# Designing a minibinder for a Fonsecaea EthD domain-containing protein

Target, an EthD domain-containing protein from Fonsecaea: MVYRVINLVYRSPNMTPEQFRHHYETVHAPLAVECTDPRNAPLSYTRRYVVDTGARPRGIAAPDFDCIAELTFRDEATWLRYLEGLTTGENGKRIAEDSLIFQRAAEAKLSAMELEETTVLSAETS

Starting binder: GSNMEIEVDVNDDGEPVYRVTVYVKSGEEYVIEFVRESILDIEYTISDVEDPDTLEELEEKAEEAINIFYSLVV

Co-folded model of the target and the binder:
Amino acid sequence: MVYRVINLVYRSPNMTPEQFRHHYETVHAPLAVECTDPRNAPLSYTRRYVVDTGARPRGIAAPDFDCIAELTFRDEATWLRYLEGLTTGENGKRIAEDSLIFQRAAEAKLSAMELEETTVLSAETS
Amino acid sequence: GSNMEIEVDVNDDGEPVYRVTVYVKSGEEYVIEFVRESILDIEYTISDVEDPDTLEELEEKAEEAINIFYSLVV
Repeated sequence: MVYRVINLVYRSPNMTPEQFRHHYETVHAPLAVECTDPRNAPLSYTRRYVVDTGARPRGIAAPDFDCIAELTFRDEATWLRYLEGLTTGENGKRIAEDSLIFQRAAEAKLSAMELEETTVLSAETS
Repeated sequence: GSNMEIEVDVNDDGEPVYRVTVYVKSGEEYVIEFVRESILDIEYTISDVEDPDTLEELEEKAEEAINIFYSLVV
């Protein structure tokens, strides 16, 4: 069992998709790591960027977000200590200020949950 | 939603203070100030509002905005 935090992120209107990805990967995510006490670090922190690749089947909606940010923690308590560290003092200010440069924070959709994860392999493995 | 302006500052205790500028139906501008009391408790302050209907509208906007602040660090 792990604790998962998922955020649907919307790029700033002042940035192209490439500028948004570059900033997130080279400024914001490293800043979050720098500001994090290693004892509260997530097991993983991934960003999955929407790429416009063409057609979708009729009736399938295109996403309106630009990135799925996903953090995985061993438990909720670790997530809450991570969150407290990044919302307190000078680190909280630094992270919030940077976030407001590259994303539309009012549009973001954050979810946090305990979950169990299973995988089905459809390809032959022999 | 997308018409909110968000600013961040640090108060005398060294804690981030988040100021959200909002507009009510009358077109008037108000600032709602948010501060984290604990990790699970974000408090907000709405000052200098005498009209009960305006205060209720601002309180609704404040409740809708609370979760934004957690997304800033992800």

All structures and binding changes described here are computed predictions, unconfirmed by measurement.

## The first two strands

Q: What do p.Ser2His, p.Val10Tyr and p.Tyr18Thr do to the starting binder?

A: Predicted affinity falls, so the start remains the parent, the best design so far. There, strand residue Val10 rests against target Lys93, Tyr18 grazes the target, and Ser2's backbone hydrogen-bonds to target Glu107. The variant cannot be placed reliably, leaving the cause unknown.

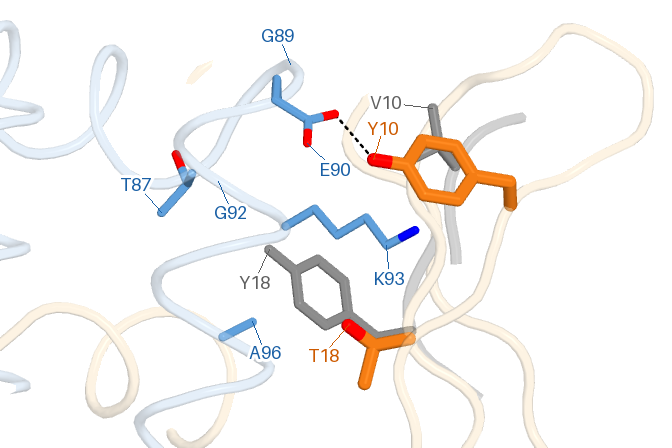
Substitutions p.Val10Tyr and p.Tyr18Thr, old side chains gray and new ones orange, with target Thr87, Lys93 and Ala96 in blue. Each close-up shows one of several predicted models, with close polar atoms joined by dashes; the text counts only contacts that most of the models share.

Q: How do p.Gly1Pro, p.Val8Leu and p.Pro16Ser fare?

A: They are predicted to diminish binding. In the parent, Val8 meets target Ala96 and Glu97, while Pro16 meets target Thr87, Thr88 and Gly92. Larger leucine or polar serine might disturb this packing, but no dependable model shows how.

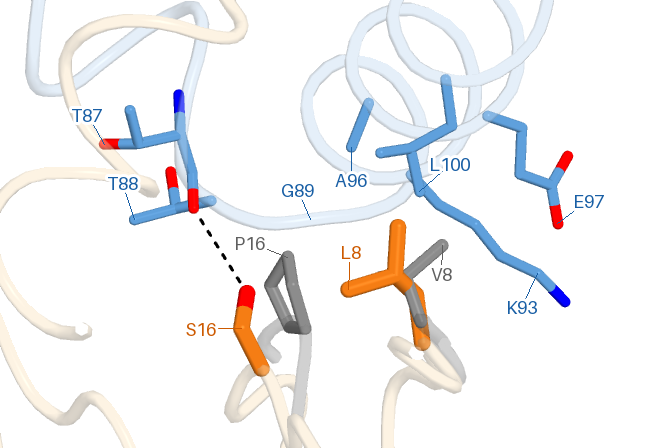
Substitutions p.Pro16Ser and p.Val8Leu with target Thr88, Ala96 and Glu97.

## The helix and C-terminus

Q: What follows from p.Ile39Ala, p.Ile68Ala and p.Leu72Ser?

A: Predicted affinity rises, and this variant becomes the parent. Loop residue Ala39 keeps target Glu84 but loses Leu83, while helical Ala68 retains target Ala105 and Ala106. Ser72 trades leucine's contacts for a backbone hydrogen bond to target His28. Binder Asn67 and Ser71 also gain hydrogen bonds, so smaller side chains may let the helix settle differently.

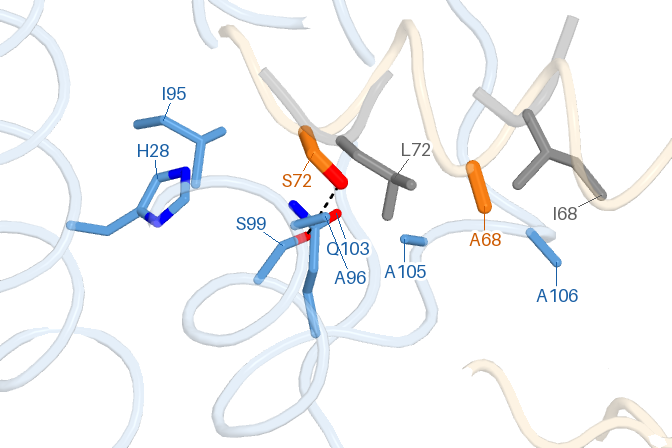
Substitutions p.Leu72Ser and p.Ile68Ala with target His28, Ser99 and Ala105.

Q: What happens with p.Ser2Pro, p.Ile6Phe and p.Val74Phe?

A: Predicted affinity falls sharply. Phe6 adds target Ala96, and terminal Phe74 reaches target Val5 and Leu110 while leaving Ala69. However, binder Ser71 loses its hydrogen bonds and Val8 leaves target Glu97. The added bulk may shift the binder, though no single substitution can be blamed.

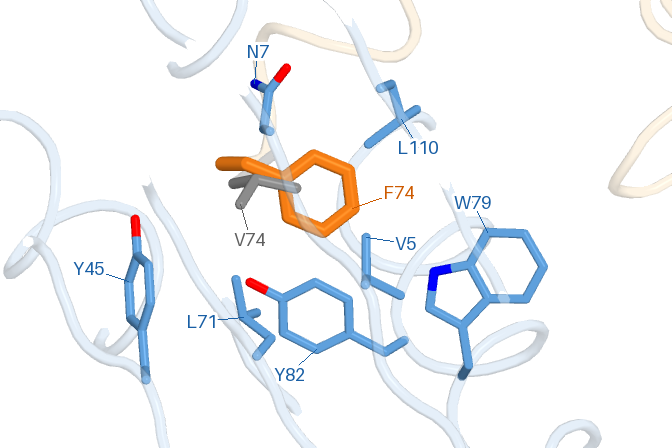
Substitution p.Val74Phe with target Val5, Leu71 and Leu110.

Q: How does binding respond to p.Ser38Lys, p.Ser71Arg and p.Val74Ile?

A: It is predicted to diminish greatly. The parent's Ser71 hydrogen-bonds to target Asn7 and Ala105, and Val74 nestles against target Asn7, Ala69 and Leu71. Arginine may crowd this site, but the variant's placement is too uncertain to tell.

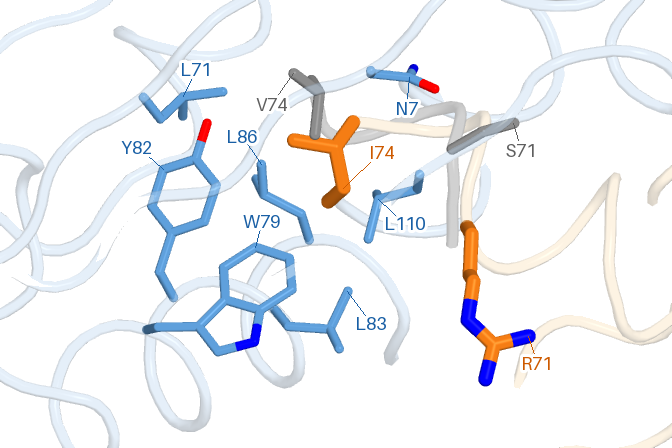
Substitutions p.Val74Ile and p.Ser71Arg with target Asn7, Leu71 and Leu110.

Q: What about p.Ser2Thr, p.Tyr70Leu and p.Ser72Lys?

A: Predicted affinity falls steeply, and no reliable complex emerges. The parent's Tyr70 lies against target Leu83, and Ser72 bonds to target His28. Lysine's charge may be unwelcome on the largely nonpolar patch that binder Leu72 once covered.

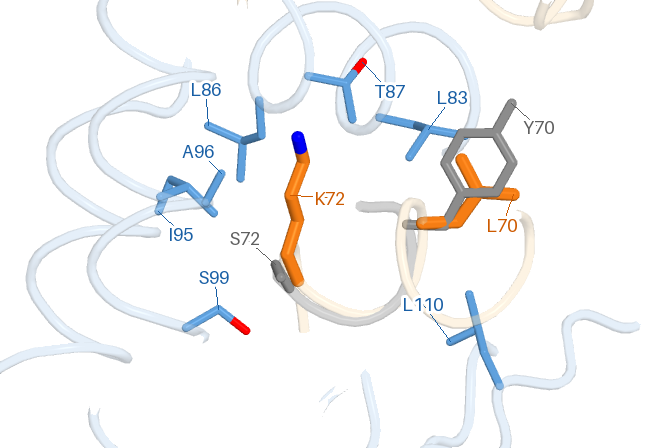
Substitutions p.Ser72Lys and p.Tyr70Leu with target Leu83, Ile95 and Ser99.

## The sheet edge and neighboring helix

Q: What does p.Pro16Val do alone?

A: It is predicted to boost binding greatly and is carried forward. In the second strand, Val16 keeps target Thr88 and exchanges Gly89 for Gly92. Binder Gly14 gains a backbone-to-backbone hydrogen bond with target Gly89, which binder Val10 now also touches. Valine suits a strand better than proline, which plausibly helps align this edge.

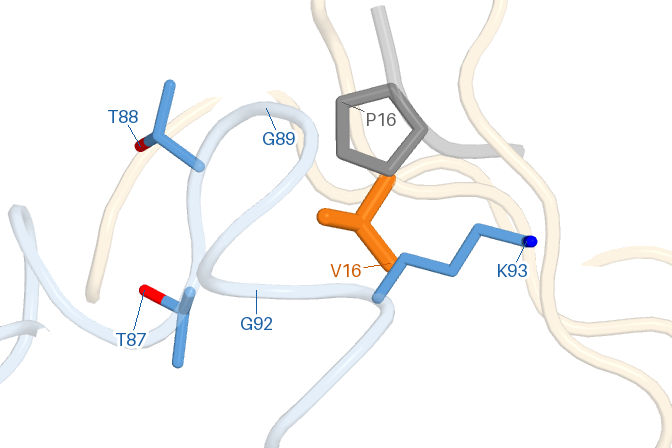
Substitution p.Pro16Val with target Thr88, Gly89 and Gly92.

Q: What comes of p.Val10Met, p.Arg36Met and p.Ser72Leu?

A: Predicted affinity holds about level, and the parent stays. Met10 adds target Glu90, Met36 keeps target Thr87, and Leu72 covers target Ala96, Ser99, Leu100 and Ala105. Losses elsewhere, including binder Gly14's hydrogen bond, may offset the extra packing.

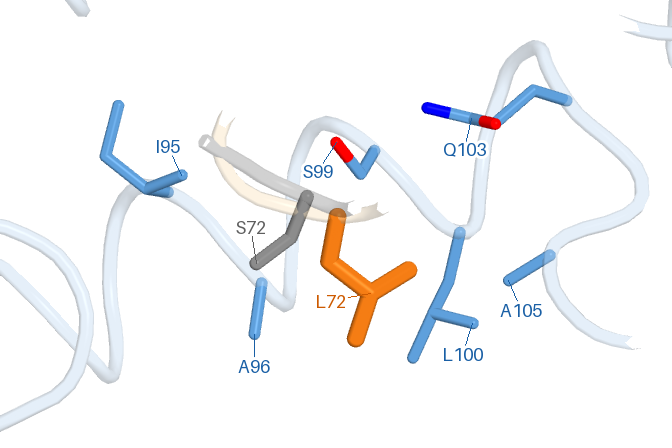
Substitution p.Ser72Leu with target Ala96, Ser99 and Leu100.

Q: How do p.Val8Asp, p.Asp9Trp and p.Ser71Glu compare with the parent?

A: Predicted affinity falls far below it. The parent's Val8 contacts target Lys93, Ala96 and Glu97, and Ser71 hydrogen-bonds to target Gln103 and Ala105. Acidic replacements could be costly to bury, and Asp8 might repel target Glu97, but without a trustworthy model this is conjecture.

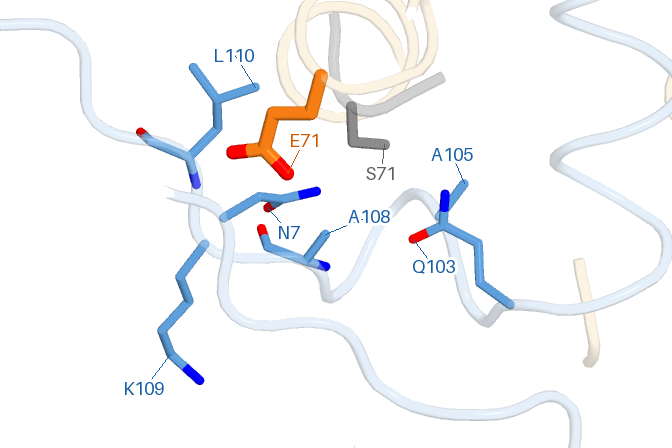
Substitution p.Ser71Glu, laid onto the parent's pose, with target Asn7, Gln103 and Ala105.

## The chain ends and helix face

Q: Does p.Gly1Ser matter?

A: Predicted binding is essentially unchanged, and the parent is kept. Gly1's backbone hydrogen-bonds to target Glu107, whereas Ser1 makes no lasting contact, suggesting that this terminal bond contributes little.

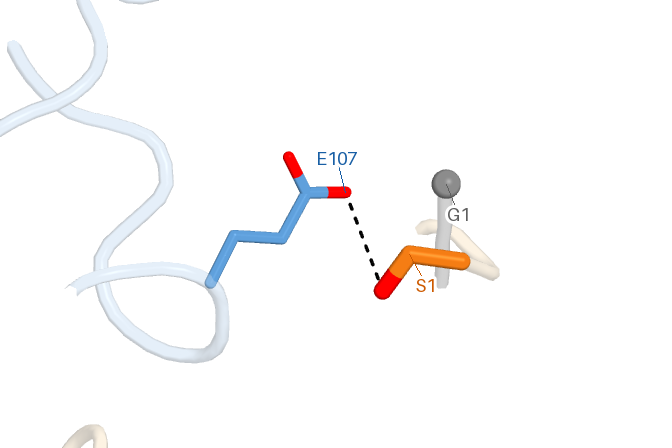
Substitution p.Gly1Ser with target Glu107.

Q: What results from p.Arg36Met, p.Ala65Gly and p.Ser72Leu?

A: Predicted affinity falls markedly. Met36 keeps target Thr87 and Leu72 again adds packing, but binder Val73 loses target Trp79 and Tyr82. The same substitutions at 36 and 72 were neutral alongside p.Val10Met. Position 65 makes no stable contact, so glycine may destabilize the helix, although the absence of Met10 could also matter.

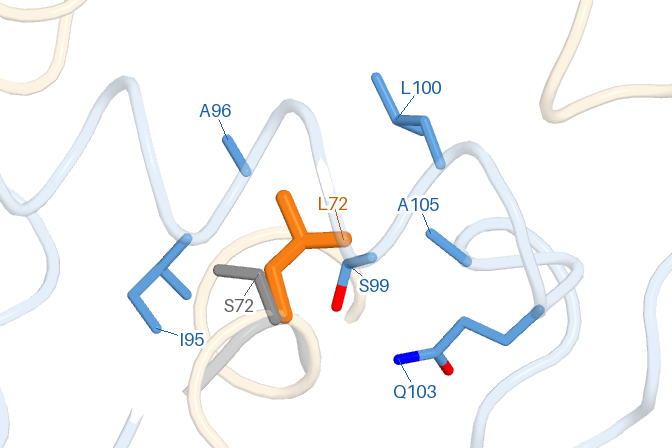
Substitution p.Ser72Leu with target Ala96, Ser99 and Ala105.

Q: What is the effect of p.Gly1Ala, p.Ile6Phe and p.Val73Ser?

A: They are predicted to diminish binding severely. Helical Val73 fits against target Trp79, Tyr82, Leu83 and Leu86, while Ser73 retains only the Leu86 contact and the backbone bond to Tyr82. Serine probably fills this hydrophobic site poorly. Phe6, still against target Leu100, also appeared in an earlier losing variant and may contribute.

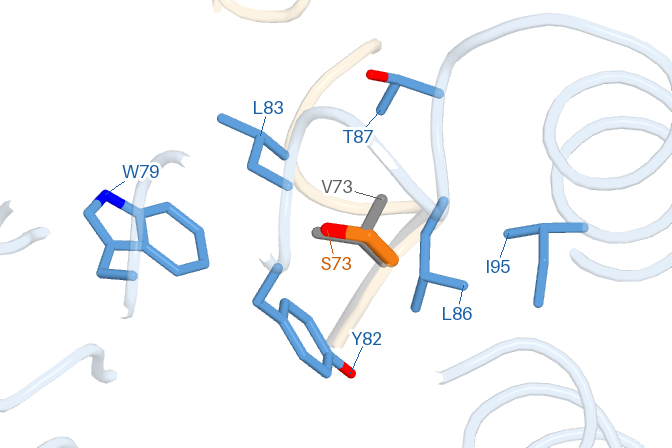
Substitution p.Val73Ser with target Trp79, Tyr82 and Leu86.

## The third strand and adjoining loop

Q: How does p.Arg36Thr fare by itself?

A: Predicted affinity falls sharply. Arg36 leans on target Thr87, which threonine scarcely reaches, and binder Ala39 loses its packing against target Glu84. Contacts gained elsewhere do not compensate. Since methionine preserved the Thr87 contact, length may matter more than charge.

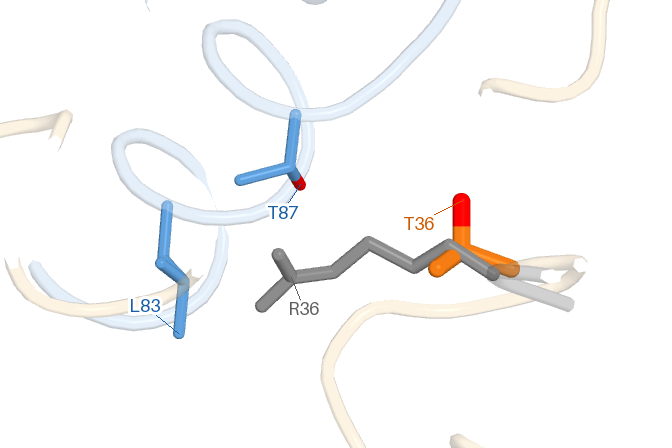
Substitution p.Arg36Thr with target Leu83 and Thr87.

Q: What do p.Gly1Asn, p.Ala39Lys and p.Leu40Val bring?

A: They bring a large fall in predicted affinity. Lys39 still touches target Glu84 but loses the backbone bond to it and the contact with target Leu83. Shorter Val40 only brushes target Leu80, and Asn1 loses its bond to target Glu107. The loop may need its small and large nonpolar pair to sit closely.

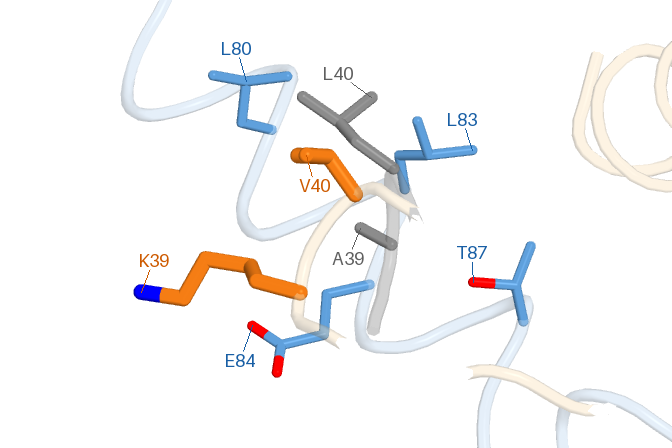
Substitutions p.Ala39Lys and p.Leu40Val with target Leu80, Leu83 and Glu84.

## The hairpin and helix tip

Q: Where do p.Val10Asp, p.Gly14His and p.Asn67Phe lead?

A: Binding is predicted to diminish greatly. Asp10 forms a salt bridge with target Lys93 but sits near the like-charged target Glu90. His14 loses the backbone bond to target Gly89, and Phe67 loses asparagine's bonds to the backbone of target Ala106 and Ala108. The salt bridge apparently cannot repay these costs.

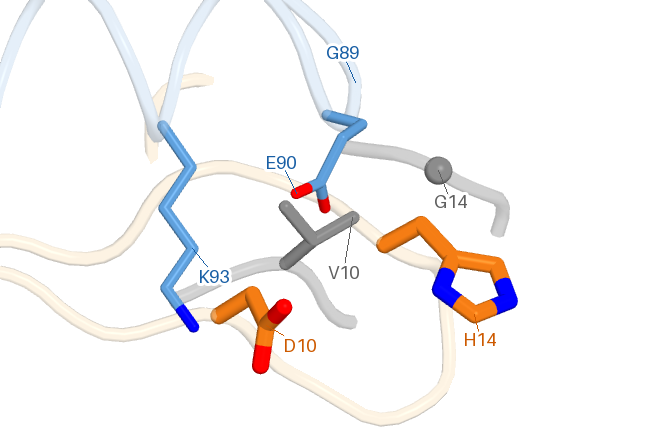
Substitutions p.Val10Asp and p.Gly14His with target Gly89, Glu90 and Lys93.

Q: What happens with p.Phe69Ile, p.Ser72Leu and p.Val74Phe?

A: Predicted affinity rises, and all three are kept. Position 69 goes from a glancing contact to no steady one. Leu72 covers target Ala96, Ser99, Leu100 and Ala105, while Phe74 adds target Val5, Leu83 and Leu110 and a backbone bond to Tyr45. Fuller hydrophobic packing is a plausible reason, but Leu72 and Phe74 each appeared in losing variants, so credit belongs to the combination.

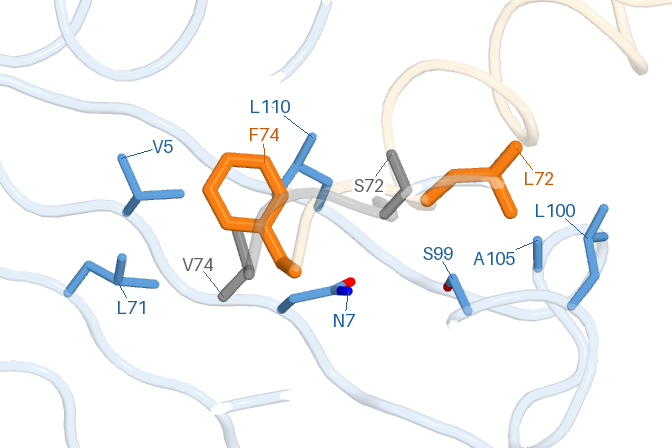
Substitutions p.Val74Phe and p.Ser72Leu with target Val5, Leu100 and Leu110.

## The whole interface

This last variant is the best overall, with predicted affinity far above the start. It carries p.Pro16Val, p.Ile39Ala, p.Ile68Ala, p.Phe69Ile and p.Val74Phe, with position 72 back to leucine.

Final binder: GSNMEIEVDVNDDGEVVYRVTVYVKSGEEYVIEFVRESALDIEYTISDVEDPDTLEELEEKAEEAINAIYSLVF

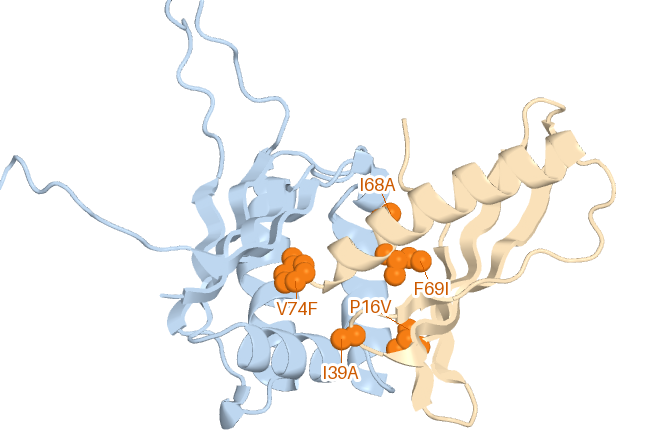
The final complex, target pale blue and binder pale orange, with side chains that differ from the start as orange spheres.

Along the binder's sheet, the predictions favor valine at 16, the only gain traced to a single substitution, with glycine at 14 and nonpolar residues at 8 and 10. They also favor a long side chain at 36 against target Thr87, followed by alanine at 39 and leucine at 40. At the helix end, they favor hydrophobic Leu72, Val73 and Phe74 together, in the company of Ile69, with small residues at 68 and 71.

The clearest thing to avoid is threonine at 36. Evidence from combined substitutions also argues against phenylalanine at 6 or 67, glycine at 65, serine at 73, and charged side chains at 8, 10, 39, 71 or 72.